# A helical minibinder against the strands and helices of MraZ

The surface covered by this binder ran from a set of short strands and loops, rich in arginine, across a hydrophobic patch to a neighbouring group of helices. It belongs to the transcriptional regulator MraZ from Entotheonella, and the 70-residue starting minibinder laid its first helix along it. All structures and binding effects described here were predicted by computer, and none was measured.

Target sequence: MLLGEYQLSLDDKGRLSVPAALRTSLRDLYAPEDATLVVTKYFEHCLVIYPQPVWRDIETQLLELPNDPPSRAFLRQFCASATVCNLDRQGRILVPAKLRQYAGLASEALVIGMMRKLELWSPERWEAYESSANAQFDTNPNLMGLRL

Starting binder sequence: GKTLEQILDELEDRLMELTVDRSQAASKAKVEGYIAEDDGANLALAEMYAAEYNYYKAKFDKVLAELEAQ

Modelled complex:
Amino acid sequence: MLLGEYQLSLDDKGRLSVPAALRTSLRDLYAPEDATLVVTKYFEHCLVIYPQPVWRDIETQLLELPNDPPSRAFLRQFCASATVCNLDRQGRILVPAKLRQYAGLASEALVIGMMRKLELWSPERWEAYESSANAQFDTNPNLMGLRL
Amino acid sequence: GKTLEQILDELEDRLMELTVDRSQAASKAKVEGYIAEDDGANLALAEMYAAEYNYYKAKFDKVLAELEAQ
Repeated sequence: MLLGEYQLSLDDKGRLSVPAALRTSLRDLYAPEDATLVVTKYFEHCLVIYPQPVWRDIETQLLELPNDPPSRAFLRQFCASATVCNLDRQGRILVPAKLRQYAGLASEALVIGMMRKLELWSPERWEAYESSANAQFDTNPNLMGLRL
Repeated sequence: GKTLEQILDELEDRLMELTVDRSQAASKAKVEGYIAEDDGANLALAEMYAAEYNYYKAKFDKVLAELEAQ
């Protein structure tokens, strides 16, 4: 499971250090050949980061989409922007400039563990999202029956 | 002058950039080949970045071996 919230800095080239806890979780979950990360555009104008095996499963599902204009638009936004981002020897990844522009990333970012994926947010957009999300947290009927 | 570690870091930075460029070209080629048919320019671009990657990867491996031999 990929969990937690981490505030990070991007350097002037767009690199960020993946938190040690998340790197440890990735090593525990995946063999070294499968520990490659894929970053792309996500809903709410953030970025999503998948371990490569998770991305392969997503690609397989996307073959089920019809060849119609909404599906082509989604594939061009989600798949054509997808970029392999390998960890360097210091545990950093390079976030592509076009994706940084999409997500509004400058010198600061927030990484959020979302079980099988990571989300990468500008701090300003995360704060705005949290304001709207609090209402959904309190009123979600899908949580009925869970012991929390 | 630069140390072997500094040279290695610079080569690794270049390899990271080439990985991004190659992957972006490959992803565009994959989507356009699936949706349409004309993906030759993106495939050629991905092959160009792969060739450049291999050039810098060979340099990286040589410097790493020199550093590890110390």

Each mutant was built on the best design so far and compared with it. All changes were made in the binder.

## Along the first helix

The first mutant, p.Ser27Val with p.Lys30Asn, brought a large loss of predicted affinity. In the binder's first helix, Ser27 had hydrogen bonded to the backbone of target Ala82, and Lys30 had formed a salt bridge with target Glu59. Valine still rested against target Ala80 but has no hydroxyl to offer, and the shorter, neutral asparagine found no steady partner. Either loss could have been responsible. The starting design remained the best.

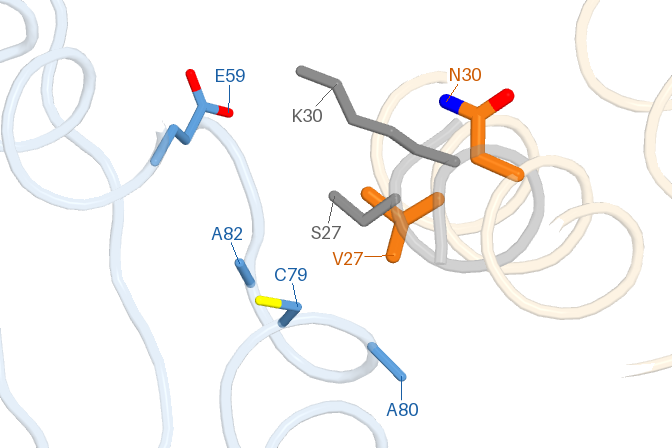
Binder changes p.Ser27Val and p.Lys30Asn near target Glu59, Ala80 and Ala82, with old side chains in gray, new ones in orange and target residues in blue. Only one of the repeated predictions is pictured each time, with dashes for its possible hydrogen bonds; the text counts only contacts that most of the models share.

Once p.Asp13Glu and p.Val31Ile were in place, the binder was predicted to bind about as before. Asp13 had paired with target Lys13, Arg15 and Arg92, whereas glutamate reached only the lysine. Isoleucine met the same target residues as Val31 had: Leu75, Cys79 and Ala80. That patch apparently had room for an extra carbon. Neither change was kept.

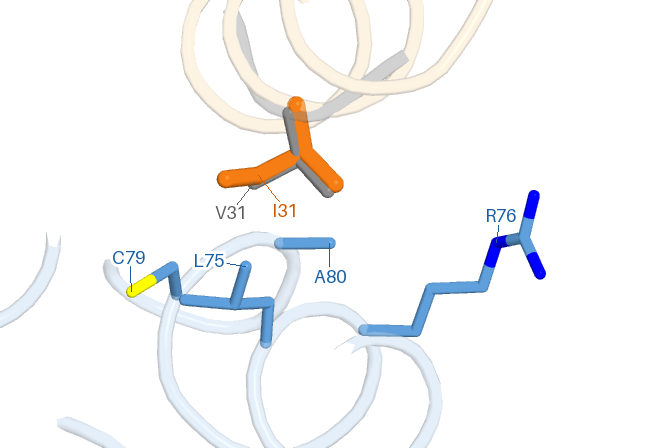
The p.Val31Ile change beside target Leu75, Arg76, Cys79 and Ala80.

Introduced together, p.Met16Glu and p.Ala29Met severely compromised the modelled affinity. Met16 had nestled against target Arg15, Asp88, Ile93 and Leu94. Glutamate gave up that packing and put a negative charge near target Asp88. Binder position 29 had no steady contact as either residue, so the loss of Met16 was the likelier cause, though it was not tested alone. The pair was discarded.

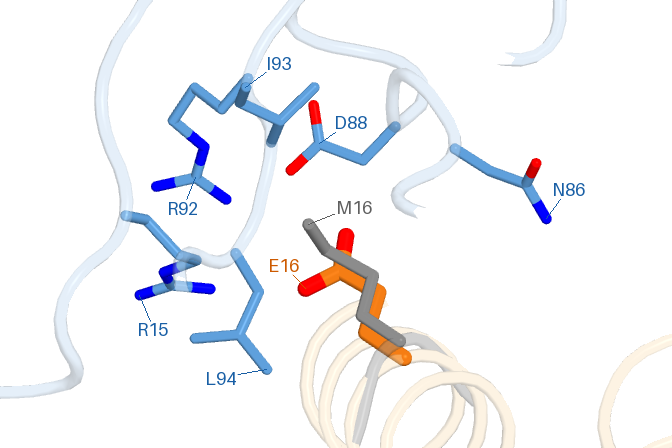
The p.Met16Glu change among target Arg15, Asp88, Ile93 and Leu94.

With p.Asp13Tyr, the binder's predicted hold on the target tightened. The aspartate's salt bridges had come with an unfavorable neighbour, target Asp88. Tyrosine instead lay against target Lys13, Arg15 and Leu94. Lysine and arginine have long carbon stems on which an aromatic ring can rest, and this packing, together with relief from repulsion, probably outweighed the lost charge pairs. This mutant became the best design so far.

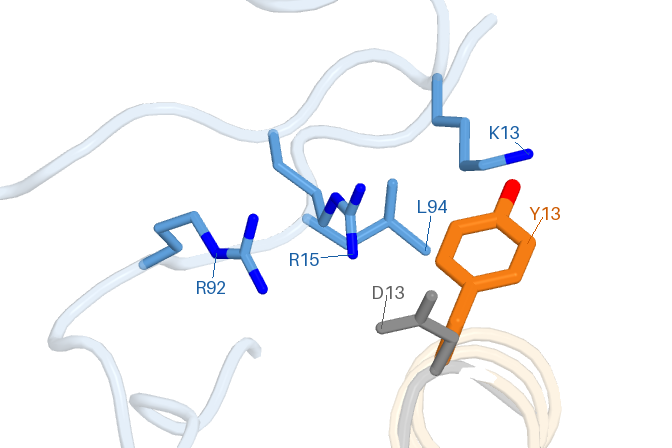
The p.Asp13Tyr change with target Lys13, Arg15, Arg92 and Leu94.

## The arginines at either end of the site

Against that new reference, p.Glu32Ser with p.Leu64Glu was computed to be roughly equivalent. Serine gave up the salt bridge from Glu32 to target Arg76, while position 64, in the binder's second helix, only grazed target Arg89 before and after. Binder Tyr34 gained a hydrogen bond to the backbone of target Leu65. The Glu32 bridge seemed dispensable, but the mutant was not retained.

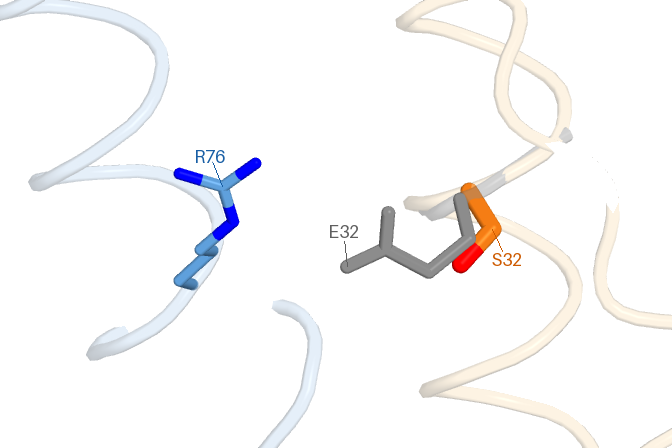
The p.Glu32Ser change opposite target Arg76.

The combination of p.Asp9Phe and p.Gln24Glu led to a steep drop in predicted affinity. No reliable binding arrangement emerged, so the new contacts could not be read. Beforehand, Asp9 had only brushed target Arg89 and Gln90, and Gln24 had rested on target Thr83. A bulky hydrophobic ring may have suited the basic surroundings poorly, but the two effects could not be separated. Both changes were dropped.

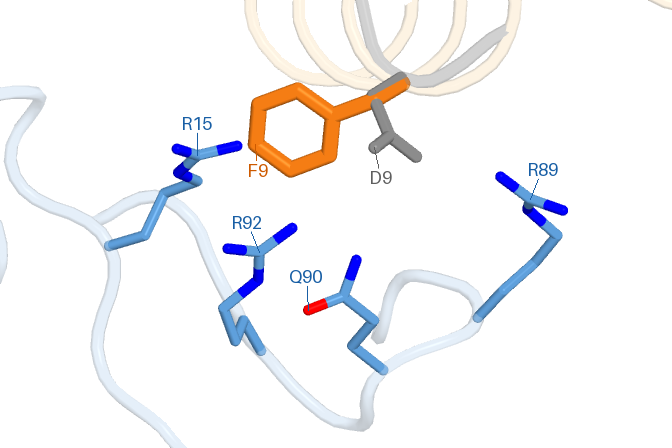
The p.Asp9Phe change, laid onto the earlier design's pose, near target Arg15, Arg89, Gln90 and Arg92.

Once it carried p.Leu8Glu, the binder was expected to bind more loosely. Leu8, near the start of the first helix, had packed against target Arg89, and glutamate formed a salt bridge with it instead. An exposed charge pair competes with water and may have been worth less than hydrophobic cover for the arginine's stem. Leucine stayed.

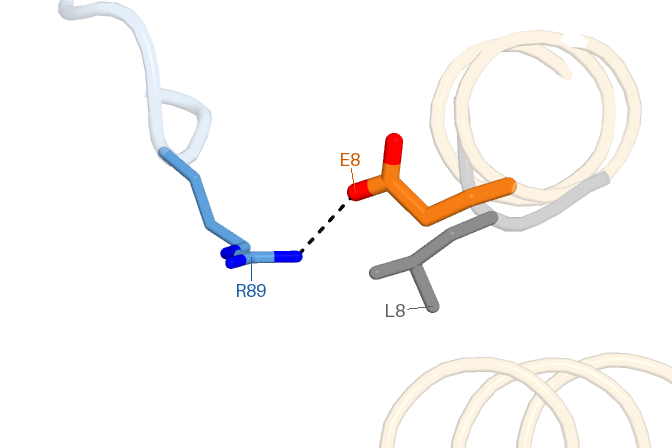
The p.Leu8Glu change next to target Arg89.

## The target's backbone and the flanking side chains

Introducing p.Val20Gln and p.Asp39Asn improved the predicted affinity. Glutamine preserved the valine's packing against target Thr83, Leu94 and Pro96 and added a hydrogen bond to the backbone of Leu94. Binder position 39, in a loop, had no steady contact either way. Elsewhere, binder Gln24 gained a hydrogen bond to target Thr83 and binder Tyr34 one to the backbone of target Leu65, while binder Glu32 lost its salt bridge. Gln20 offered the more direct explanation, although the changes were not separated. Both joined Tyr13 in the best design so far.

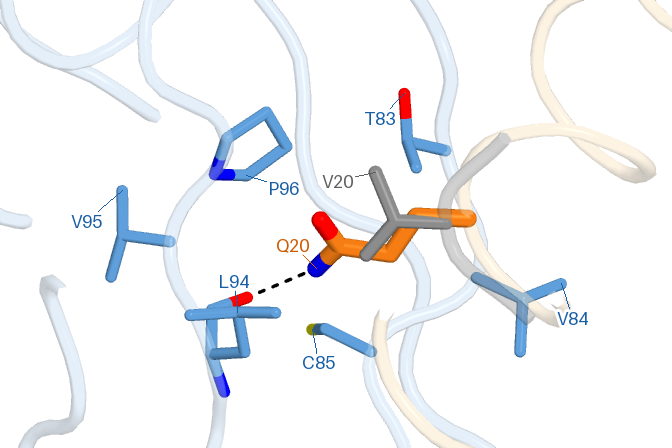
The p.Val20Gln change among target Thr83, Leu94 and Pro96.

With p.Tyr34Pro and p.Phe60Glu, the modelled grip loosened greatly. Tyr34 had packed against target Leu63 and Leu75 and hydrogen bonded to the backbone at Leu63 and Leu65. Phe60, in the second helix, had leaned on target Arg89. Neither replacement held a steady contact, and proline, lacking a backbone amide hydrogen, may also have distorted the end of the first helix. The mutant was set aside.

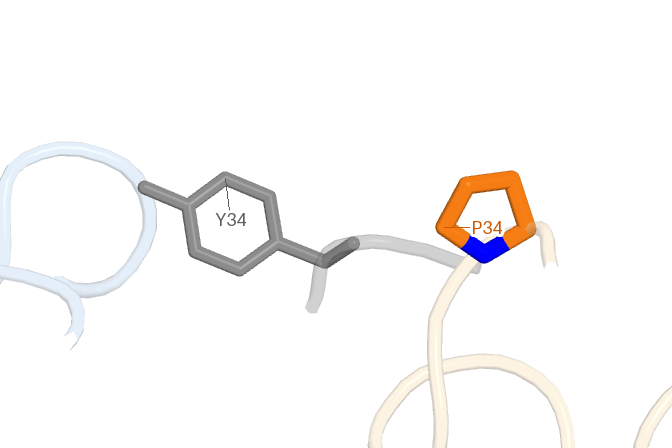
The p.Tyr34Pro change, with the old binder laid onto the new pose and no target residue close enough to be drawn.

Compared with the best design so far, p.Glu12Lys was predicted to be far worse. Glu12 had packed against target Asp88 and Arg89, engaging the arginine through both a salt bridge and a backbone hydrogen bond. Lysine yielded no trustworthy pose. Although a positive charge might have suited target Asp88, the pairing with Arg89 appeared to matter more, and Glu12 was retained.

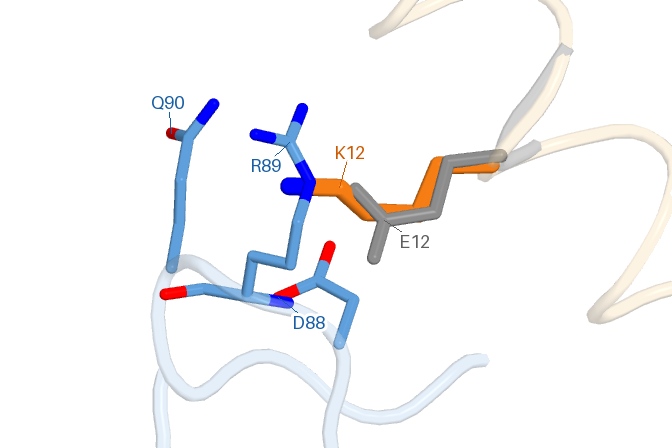
The p.Glu12Lys change, laid onto the earlier design's pose, beside target Asp88, Arg89 and Gln90.

## The middle of the first helix

The p.Ser23Thr mutant left predicted affinity about level. Threonine, which also carries a hydroxyl, kept the serine's packing and backbone hydrogen bond with target Val84. Contact with target Thr83 faded at this position and at binder Gln20, and binder Gln24 lost its hydrogen bond there. The preserved bond to Val84 may have been the more important feature. The change was not carried forward.

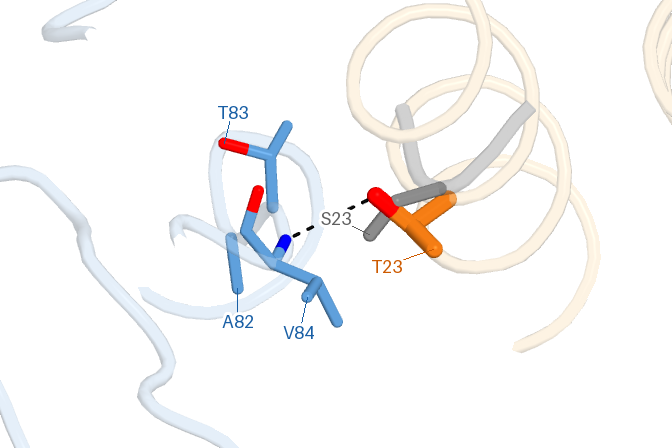
The p.Ser23Thr change alongside target Ala82, Thr83 and Val84.

Once p.Ser27Asp and p.Phe60Leu were made, the binder was predicted to bind much more weakly. Aspartate lost the serine's contacts with target Ala80 and Ala82 and brought a like charge close to target Glu59. Leucine did not maintain the packing of Phe60 against target Arg89, and binder Leu8 and Glu12 also lost contacts there. Both replacements of Ser27 had now removed its hydrogen bond, though each came with a second change. This pair was rejected.

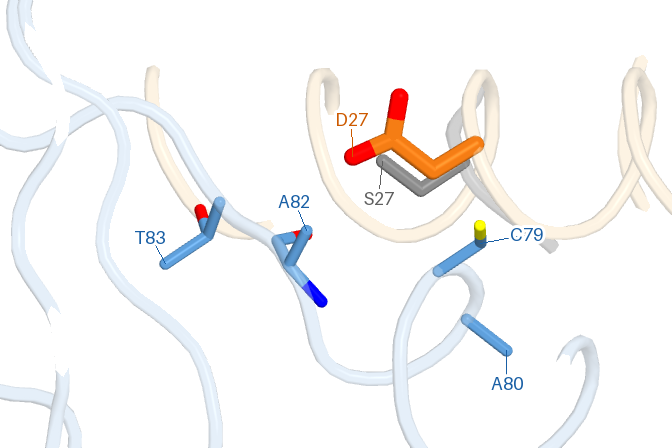
The p.Ser27Asp change near target Cys79, Ala80, Ala82 and Thr83.

Introduced into the binder, p.Gln20Leu and p.Lys28Gly sharply reduced the computed affinity. Leucine kept the glutamine's packing partners and added target Cys85, but could not hydrogen bond to the backbone of target Leu94. Binder position 28 scarcely met target Ala80 as either residue, yet glycine tends to destabilize a helix. The missing bond, a more flexible helix or both could explain the result. Neither change was kept.

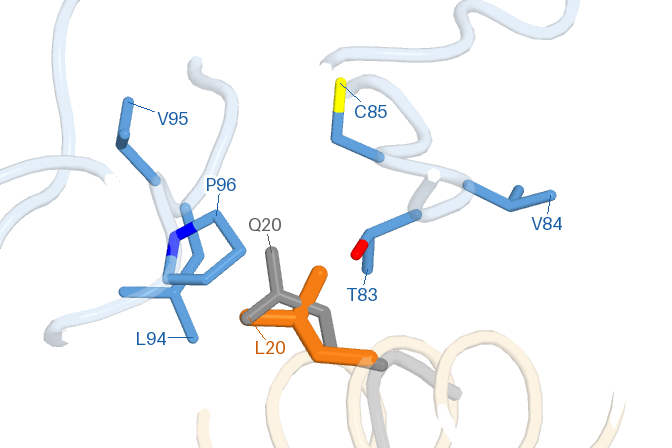
The p.Gln20Leu change among target Thr83, Cys85, Leu94 and Pro96.

## The rim of the interface

With p.Glu17Met and p.Phe60Val, the predicted hold slackened. Binder position 17 only skimmed target Leu94 before and after. Valine lost the contact that Phe60 had made with target Arg89, and binder Glu12 lost its hydrogen bond to that arginine's backbone. Every mutant that replaced Phe60 had fared worse, suggesting that the ring helped, although none tested it alone. The best design so far was unchanged.

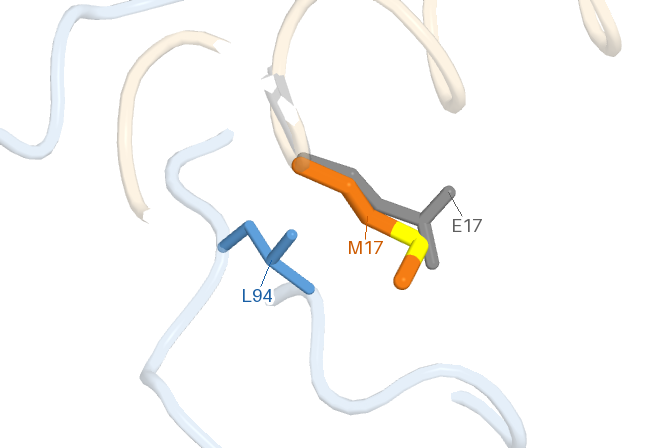
The p.Glu17Met change near target Leu94.

Relative to the same design, p.Glu37Lys was computed to bind far less well. Glu37, in the loop after the binder's first helix, had formed a salt bridge with target Arg76. Lysine made no steady contact and was probably repelled by the arginine. Binder Glu32 resumed its own bridge to that residue without making up the loss, so Glu37 stayed.

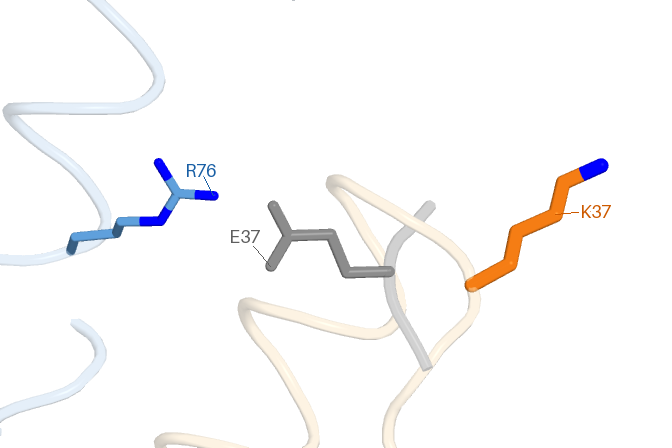
The p.Glu37Lys change opposite target Arg76.

The p.Asp9Leu mutant gave a large fall in predicted affinity. In the best design so far, Asp9 formed salt bridges with target Arg15 and Arg92, which binder Asp13 had engaged at the start. With leucine, as earlier with phenylalanine, the complex could not be placed with confidence. These arginines seemed to need an acidic partner, and Asp9 was kept.

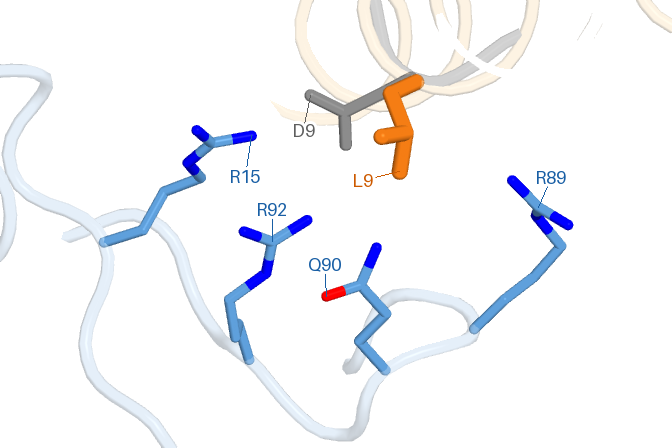
The p.Asp9Leu change, laid onto the earlier design's pose, near target Arg15, Arg89, Gln90 and Arg92.

Once p.Glu17Asp was in place, the binder was expected to bind much as before. Both acids made only glancing contact with target Leu94, consistent with a peripheral position. Binder Tyr13 slipped off target Arg15 and binder Phe60 off target Arg89 at no clear cost, so the contacts did not fully explain the outcome. The change was not adopted.

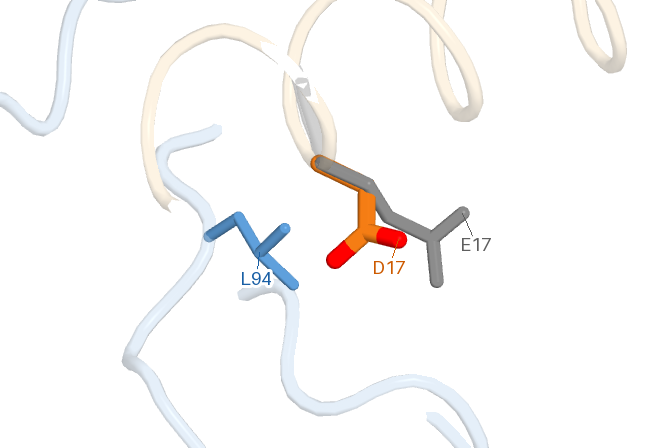
The p.Glu17Asp change near target Leu94.

## The whole interface

The best design overall carried p.Asp13Tyr, p.Val20Gln and p.Asp39Asn. It was predicted to bind far better than the starting design, with a confidently modelled interface.

Final binder sequence: GKTLEQILDELEYRLMELTQDRSQAASKAKVEGYIAEDNGANLALAEMYAAEYNYYKAKFDKVLAELEAQ

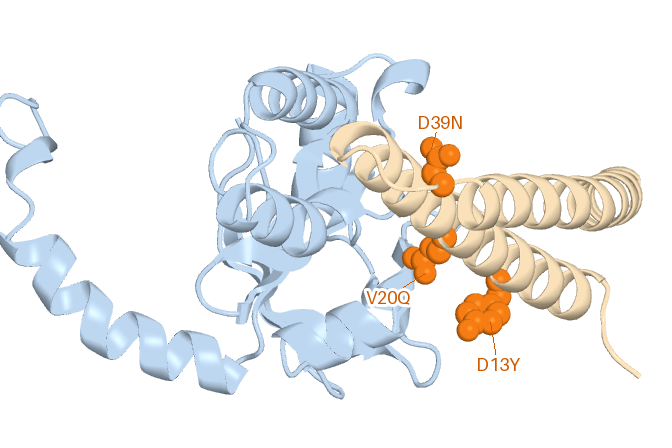
The final complex, with the target in pale blue, the binder in pale orange and the side chains that differ from the start as orange spheres.

Around the target's basic strands and loops, the predictions favored a mixture of charge and packing: acids at binder positions 9 and 12 for target Arg15, Arg92 and Arg89, leucine at 8 against target Arg89, and tyrosine at 13. At the far end, they favored an acid at binder position 37 for target Arg76.

Between these, the favored designs had methionine at binder position 16 against target Ile93 and Leu94, glutamine at 20 and small hydroxyl side chains at 23 and 27 to bond with the target's backbone, and valine or isoleucine at 31. Binder Lys30, Tyr34 and Phe60 also looked worth keeping. Support for most of this second group came from paired changes and was less certain.

The predictions argued against reversing the charge at binder position 12 or 37, making position 9 hydrophobic, or trading packing for a salt bridge at position 8. More tentatively, they disfavored acids at binder positions 16 and 27, near target Asp88 and Glu59, and proline or glycine within the first helix.